# A minibinder against a head-tail adaptor protein

The starting design is a helical minibinder of 73 residues, and its target is a head-tail adaptor protein from Pseudomonadota. Nothing here is measured: all structures and effects on binding are computed predictions.

Target: MATNPYHSEETYWSPLCRLRSELHCWVRLVWRDGSSIQEGHWGQLLIMPVQGYLEGPGGPVPLRHIEWVEISTSTVKGGMAGRPLQMIDVKDEILAGLSETQAIWTLRESSWSIERIFKDEPVRLIRIANPFRSTGRP

Starting design: ELAEKIEEAFKKYFPASYKFFKKLKKKHKDEVEEIVEKFENDPDFDVNDPESLAEFWHELRKKVRGEIDEEFQ

Co-folded model of the target and the binder:
């Protein structure tokens, strides 16, 4: 039986990693690096490679430093064999998946995203809180 | 040779970033060598410690950040 202090982290984040993979969602990590907030690149990667870390498009980040993870409500398909890229809305599928997890989330808008490729509209995001972040003080 | 040890450590601990690190070694050779030299001189750096590898990665990312962000511009 595990005496792993990271078990609650796995229970929270592993289903989210699976959801990202199943829906082919674009995600990014946002984390604190000392006094500054770092915003990772958008991409189709979210895994827990070793205990205490998330690995996203911007690289590995200690979970204690992650402020939140953002999921785009849009994804793309096509772009091969002469088929054009198409943007598709997956918000409802994401929300249905999130309802089966412990995720704490909000719906937000962003001024930058992959959707800039297709049209100049604000991108809607689902922000997933990280309850395991270090609560900073001085 | 520390650079090869770092690459093998990425393969073990951070397999997704390993693939990207190999790409950066090819495209940004001078920047990678500079950061390797920095950590080669750091007595607290342990190539077998995931925290050290994450620190290495993010120092490298800061060095090449602008070129990575150009993908969607």
């Amino acid at each position: 039986m595990a005496t792993n202090p990271y078990h609650s982290e796995e229970t929270y984040w592993s289903p989210l990693c699976r959801l990202r993979s199943e829906l082919h969602c674009w995600v990014r990590l946002v984390w604190r690096d000392g006094s500054s907030i770092q915003e990772g690149h958008w991409g189709q990667l979210l895994i827990m490679p070793v205990q205490g870390y998330l690995e996203g498009p911007g690289g590995p980040v200690p979970l204690r430093h992650i402020e939140w993870v953002e999921i785009s409500t849009s994804t793309v398909k096509g772009g091969m064999a002469g088929r054009p890229l198409q943007m598709i809305d997956v918000k409802d599928e994401i929300l249905a998946g999130l309802s089966e997890t412990q995720a704490i989330w909000t719906l937000r808008e962003s001024s930058w995203s992959i959707e800039r490729i297709f049209k100049d509209e604000p991108v809607r995001l689902i922000r997933i809180a990280n309850p395991f972040r270090s609560t900073g003080r001085p | 040779e520390l650079a090869e040890k770092i690459e093998e450590a990425f393969k073990k601990y951070f397999p997704a970033s390993y693939k990207f690190f190999k790409k950066l070694k090819k495209k940004h050779k001078d920047e990678v060598e500079e950061i390797v030299e920095k950590f080669e001189n750091d007595p607290d750096f342990d190539v077998n410690d995931p925290e050290s590898l994450a620190e290495f990665w993010h120092e490298l990312r800061k060095k090449v950040r602008g070129e990575i962000d150009e993908e969607f511009q």

Binder F14, in the loop before helix 2, lies against target P49, Y53, E55 and P60, and binder A16 and S17 hydrogen-bond to target E55. Helix 4 supplies most other contacts, running from target Y53 and R64, past P60 and W31, to H41. Each design is made from, and compared with, the best one so far, called the template.

## The surface around target E55 and P60

The first design combines F14L and A54T. Binder F14 rests on target P49, Y53, E55 and P60, while A54 grazes target Y53 and P60. Introducing the pair sharply lowers predicted affinity. The complex can no longer be placed reliably, so either mutation, or both, could be responsible.

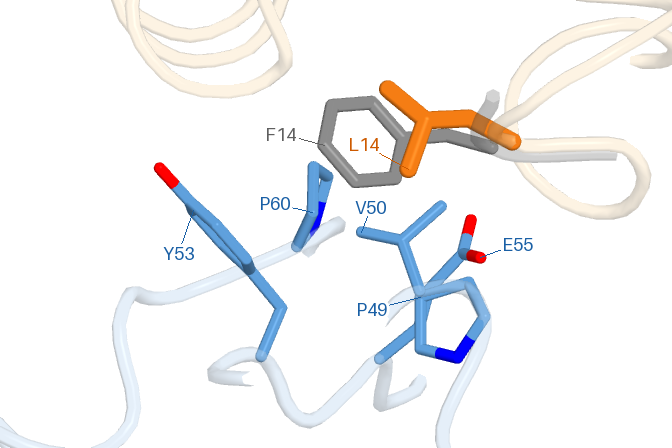
F14L near target P49, Y53, E55 and P60, with the old side chain gray, the new one orange and target residues blue. Only one of the repeated predictions is pictured each time, with dashes for its possible hydrogen bonds; the text follows the consensus of the predictions, so the two can differ.

H58I replaces a binder histidine that leans on target W31 and hydrogen-bonds to the backbone of target P60. With H58I, the modelled binder holds the target far less firmly. No dependable binding position emerges. Isoleucine has neither a flat ring nor a polar group, which may explain the loss.

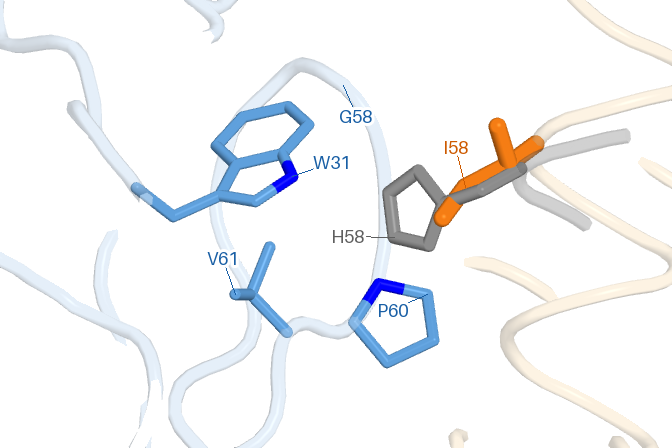
H58I beside target W31, G58 and P60.

S17T comes with E70L. Binder S17 makes backbone and side-chain hydrogen bonds to target E55, and E70 has no lasting contact. Predicted binding by this variant surpasses that of the template, and both mutations are carried forward. T17 keeps the bonds and adds contact with target P60, while L70 stays off the target. Threonine's extra methyl is the likelier cause, though it is not tested alone.

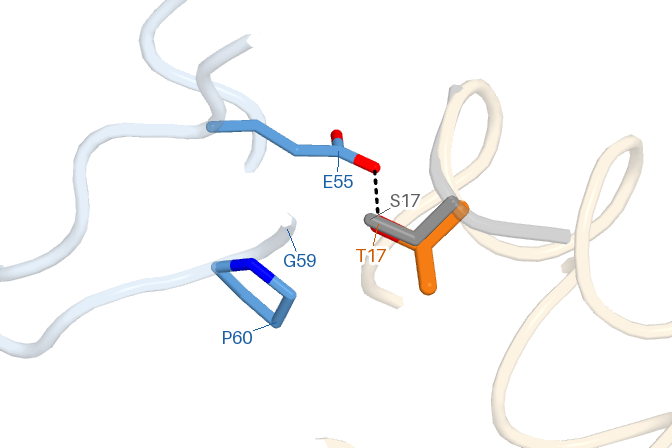
S17T beside target E55, G59 and P60.

F14I and A16D change the binder's loop phenylalanine and the nearby alanine, which touches target L45 and E55 and bonds to E55 through its backbone. In their presence, predicted binding appears greatly diminished. I14 only skims target E55 and P60, and D16 brings a negative charge close to E55. The binder shifts, and T17 and E51 lose backbone bonds to the target. Poorer packing and charge repulsion may both contribute.

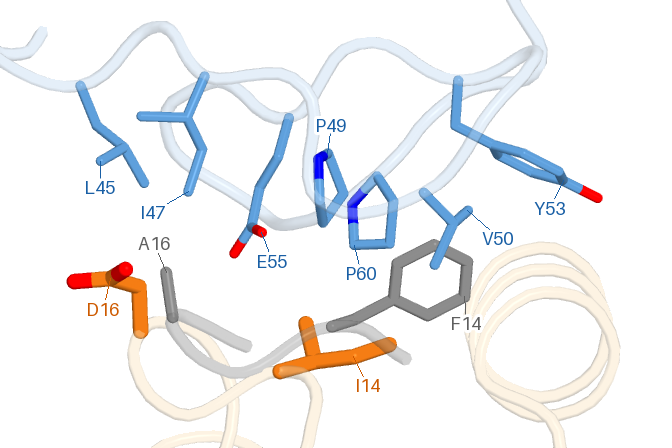
F14I and A16D among target L45, P49, Y53, E55 and P60.

A16N changes only that alanine, next to target L45 and E55. The variant is predicted to leave the binder less able to bind. N16 still touches L45 but loses the backbone bond to E55, and binder F14 and W57 lose contact with target E55 and G59, respectively. Even an uncharged side chain may be too large here.

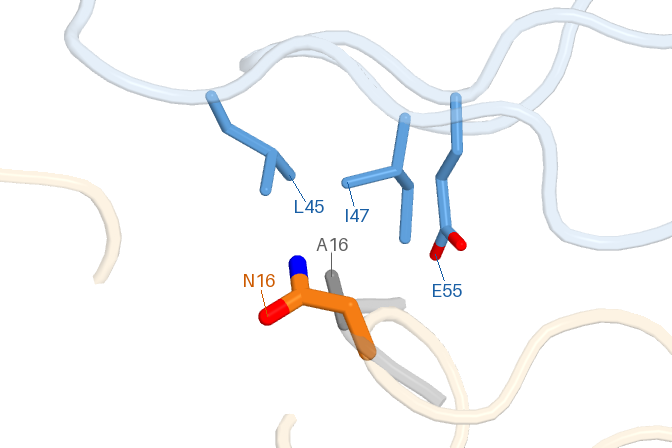
A16N beside target L45, I47 and E55.

Y13V is paired with H58Y. Binder Y13 touches target V50, and H58 sits between target W31 and the P60 backbone. Computed affinity turns out essentially unchanged, so the template stays. V13 still meets V50. Y58 keeps the histidine's contacts and adds a bond to the target G58 backbone, but binder K62 loses its salt bridge to target D33. Unlike isoleucine, tyrosine offers a ring and a hydrogen-bond donor, which probably lets it stand in.

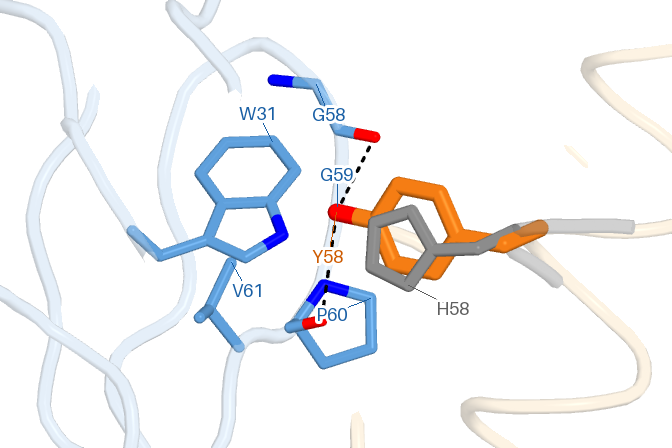
H58Y among target W31, G58, G59 and P60.

A54P alters the helix 4 alanine that lightly touches target Y53 and P60. Introducing it lowers predicted affinity steeply. P54 sits more fully against both residues and reaches target P62, so the contacts do not explain the drop. Proline lacks a backbone NH and may distort this part of the helix.

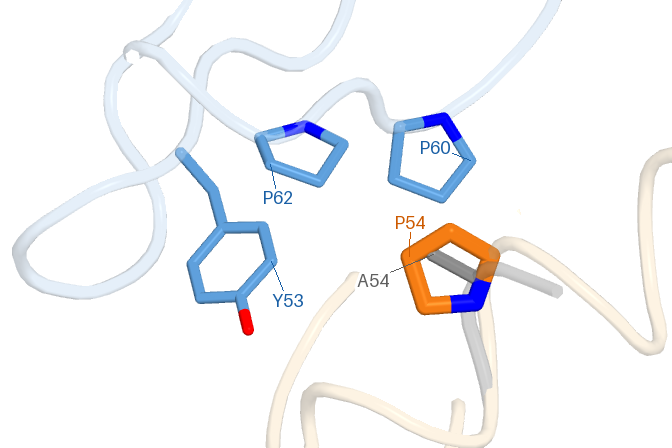
A54P facing target Y53, P60 and P62.

## Target H41 and the rim of the site

F72M changes a residue near the binder's C-terminus that lies against target H41 in the template. With it, the binder is expected to hold the target about as firmly, and the mutation is not kept. M72 finds no stable partner, suggesting that the phenylalanine's contact with H41 is worth little.

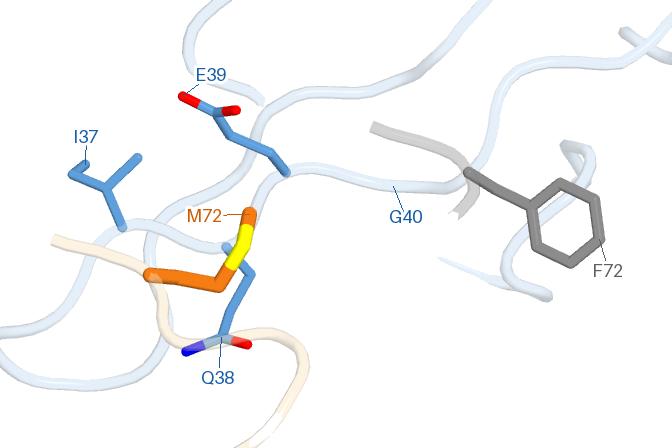
F72M near target I37, Q38, E39 and G40, with the old binder overlaid on the new pose.

R61I comes with Q73L. In the template, binder R61 only brushes target W31, H41 and G58, and Q73 brushes target R116. Predicted binding resembles that of the template, which is retained. I61 loses touch with the target, L73 meets target W26, and the binder's K62 salt bridge disappears. Either the old residues add little or the changes offset each other.

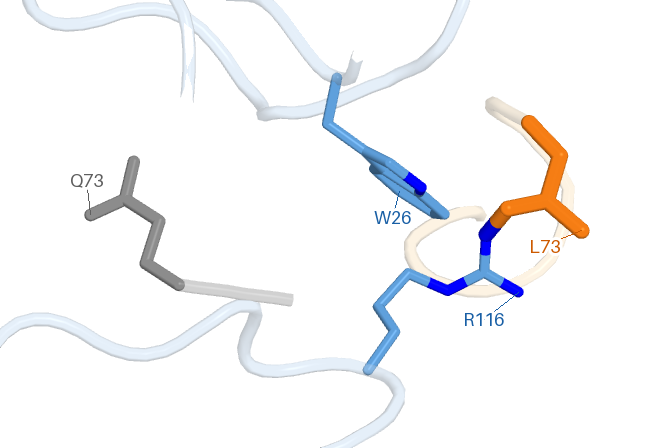
Q73L near target W26 and R116, with the old binder overlaid on the new pose.

R61Y replaces the same loosely engaged arginine, this time alone. In its presence, modelled binding appears enhanced, and this design becomes the template. Y61 lies against target H41 and G58 and hydrogen-bonds to both the backbone and side chain of H41. Binder R65 also gains a bond to the target E39 backbone and contact with G40. A rigid ring with a hydroxyl probably anchors here better than a flexible arginine.

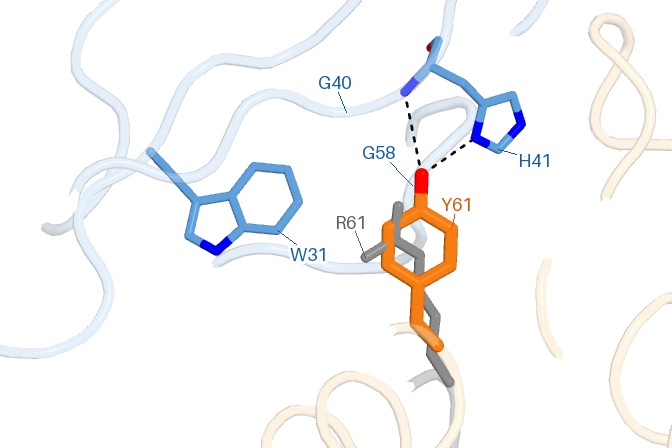
R61Y among target W31, G40, H41 and G58.

## The patch around target Y53 and its neighbors

F14T is combined with F72I. Binder F14 covers the patch of target P49, Y53, E55 and P60, while F72 now only grazes target H41. The variant is predicted to leave the binder much less able to bind. Its placement on the target becomes uncertain. Because F72M is tolerated, loss of the F14 ring is the stronger suspect.

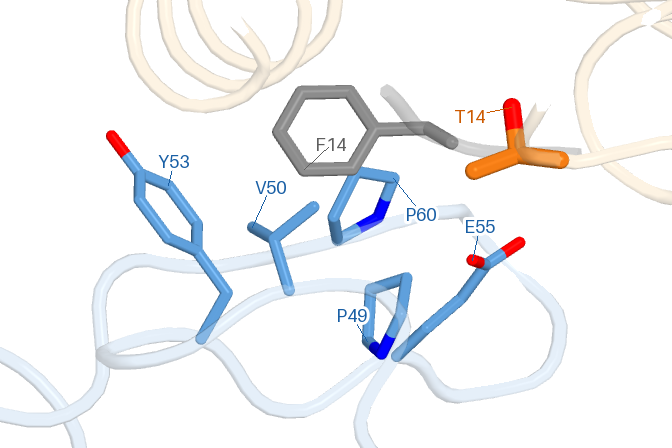
F14T near target P49, Y53, E55 and P60.

E51D comes with L70G. Binder E51 makes a backbone bond to target Y53 and a salt bridge to target R64, and L70 is off the interface. Computed affinity turns out about the same, and neither mutation is kept. D51 preserves both interactions and bonds further to Y53, although binder Y61 and R65 lose their bonds to the target backbone. Either acid seems able to pair with R64.

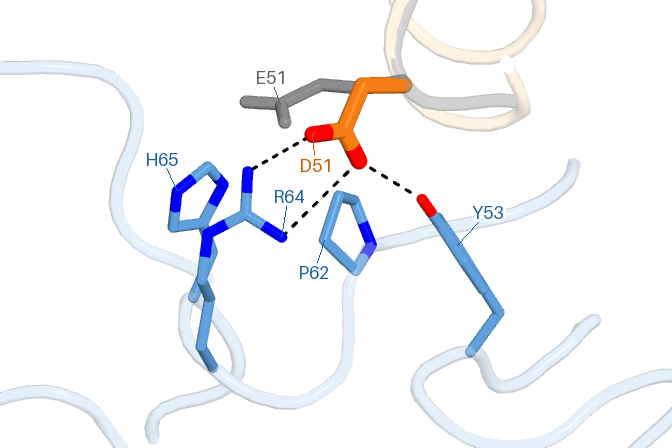
E51D beside target Y53, P62, R64 and H65.

A54L enlarges the binder alanine that skims target Y53 and P60. Introducing it greatly lowers predicted affinity. L54 contacts target Y53, P60 and P62, but binder E51, H58 and Y61 all lose hydrogen bonds involving backbone atoms. Leucine may be too long, wedging helix 4 out of position.

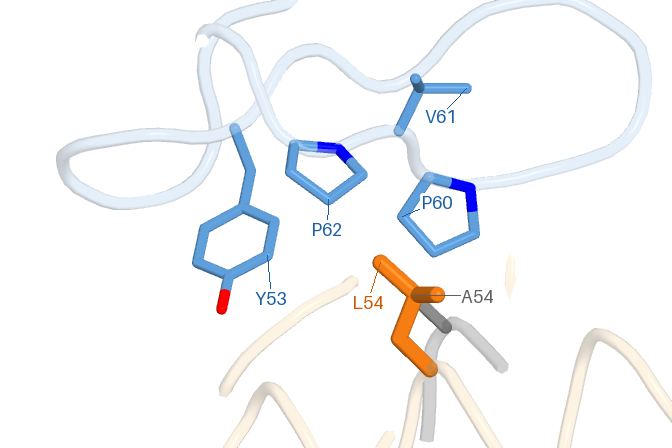
A54L facing target Y53, P60 and P62.

## The target loops and the edges of the interface

W57N is paired with R65L. Binder W57 bonds to the target G58 backbone and covers G59 and P60, while R65 bonds to the target E39 backbone and touches G40. With both mutations, the modelled binder holds the target less firmly. N57 keeps the bond but loses G59, and L65 trades the arginine's contacts for target H41. Binder Y61, K62 and I68 also lose interactions. Both the smaller surface at 57 and the missing polar group at 65 could matter.

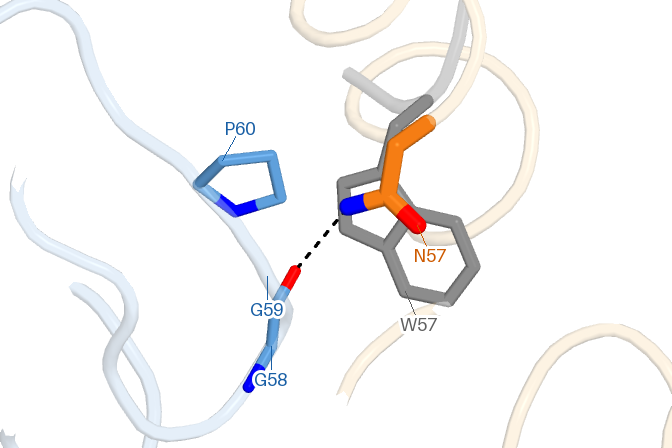
W57N beside target G58, G59 and P60.

Y13L changes a binder residue now only in light contact with target P49 and V50. Predicted binding resembles that of the template, so tyrosine stays. L13 makes the same glancing contacts. Together with the Y13V design, this suggests that the position needs no ring.

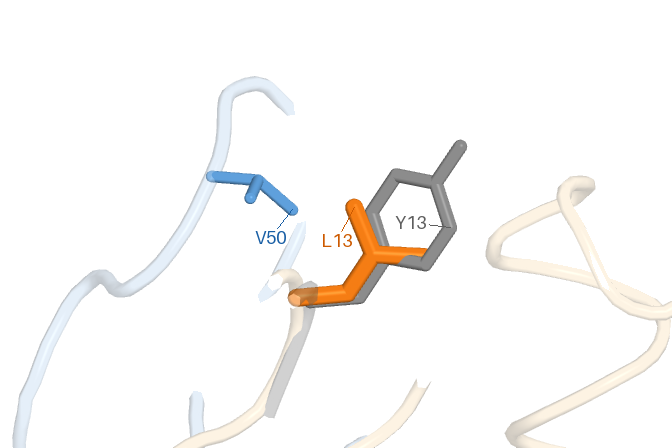
Y13L beside target V50.

P50S comes with R65Y. Binder P50 rests on target Y53, and R65 engages target E39 and G40. In their presence, predicted binding appears strongly diminished. S50 still meets Y53, but Y65 has no persistent contact, and binder Y61 loses its bond to the target H41 backbone. The contacts point toward position 65, though losing proline may also alter the start of helix 4.

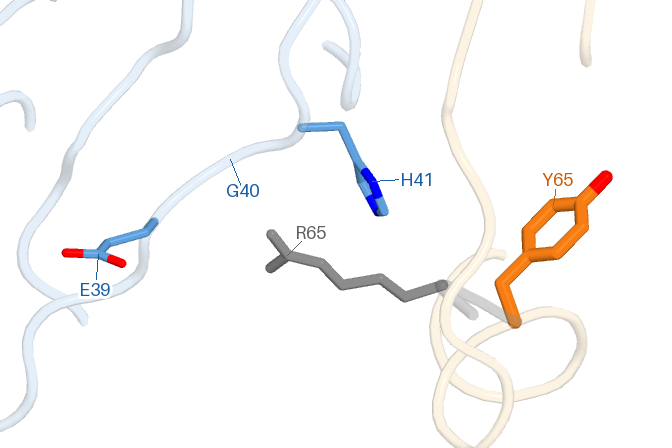
R65Y near target E39, G40 and H41.

H58W is combined with Q73F. Binder H58 contacts target W31 and the P60 backbone, and Q73 now has no steady partner. The variant is predicted to leave the binder less able to bind. W58 keeps those interactions and spreads onto target G58 and G59, while F73 grazes target H41. However, binder Y61, K62 and R65 each lose an interaction. The larger ring may displace its neighbors along the helix.

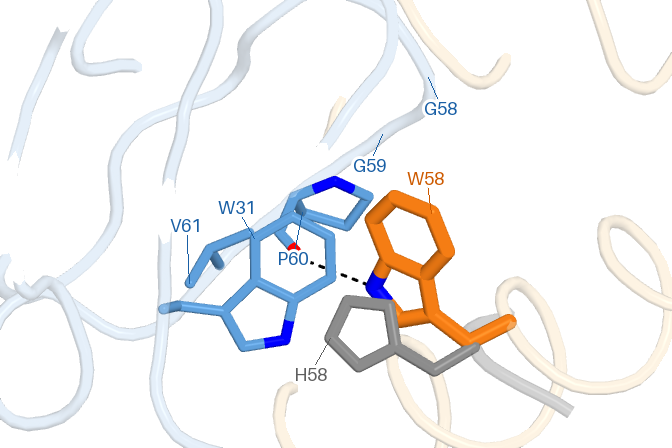
H58W among target W31, G58, G59 and P60.

## Helix 4 opposite target Y53 and P62

P50L comes with E71Q. Binder P50 lies on target Y53, and E71 makes no regular contact. Computed affinity turns out roughly unchanged, and the template stays. L50 still covers Y53 and Q71 remains free, although binder Y61, K62 and R65 lose polar contacts. Proline seems dispensable at 50, and those losses evidently do not always lower the prediction.

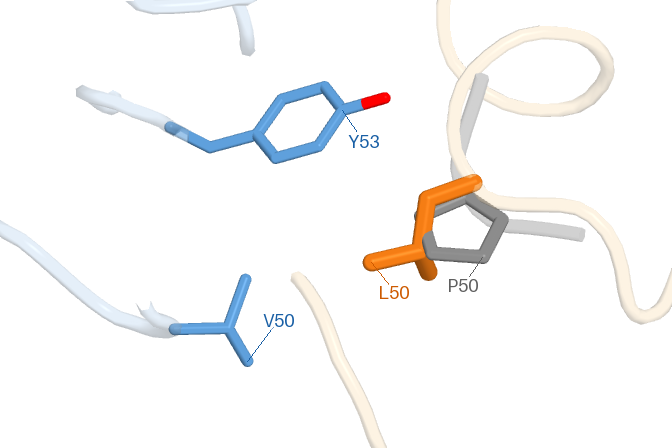
P50L beside target V50 and Y53.

A54V is paired with G66P. Binder A54 just reaches target Y53 and P60, and G66 has no lasting contact. Introducing the pair raises predicted affinity, and both are kept. V54 fits against target Y53, P60 and P62. P66 stays off the target, and binder F72 gains contact with target R116. Valine may fill the space without leucine's length or proline's backbone strain. P66 could also help by redirecting the end of the helix, and the effects are not separated.

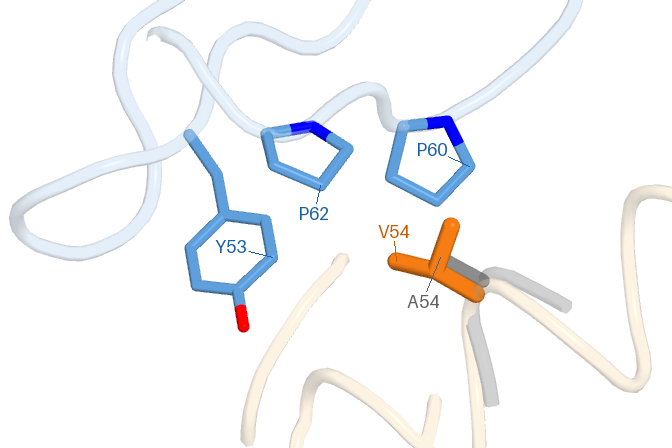
A54V facing target Y53, P60 and P62.

## What the target wants from a binder

The best design carries S17T, A54V, R61Y, G66P and E70L. It is predicted to bind far better than the starting design, and its interface is modelled with confidence.

Final design: ELAEKIEEAFKKYFPATYKFFKKLKKKHKDEVEEIVEKFENDPDFDVNDPESLVEFWHELYKKVRPEIDLEFQ

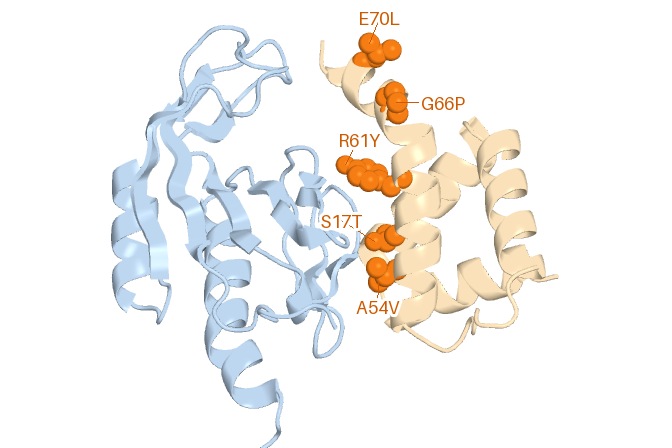
The whole final complex, with the target pale blue, the binder pale orange and side chains that differ from the start as orange spheres.

Around target Y53, E55 and P60, the predictions favor phenylalanine at binder 14, although every replacement there comes with a second mutation. They also favor a small residue at 16, a hydroxyl at 17, an acid at 51 facing target R64, and a compact hydrophobic side chain at 54. Threonine at 17 and valine at 54 each appear in a pair predicted to improve binding.

Along the rest of helix 4, they favor tryptophan at 57 and a modest ring that donates a hydrogen bond at 58. Tyrosine at 61, bonded to target H41, gives the only predicted gain traced to a single mutation. Arginine at 65 appears worth keeping, while binder positions 13 and 70 to 73 look permissive.

The predictions argue against a small aliphatic or polar residue at 14, added bulk or negative charge at 16, proline or leucine at 54, and isoleucine or probably tryptophan at 58. Extra contact at one position seems to help only when the helix and its neighboring hydrogen bonds can stay in place.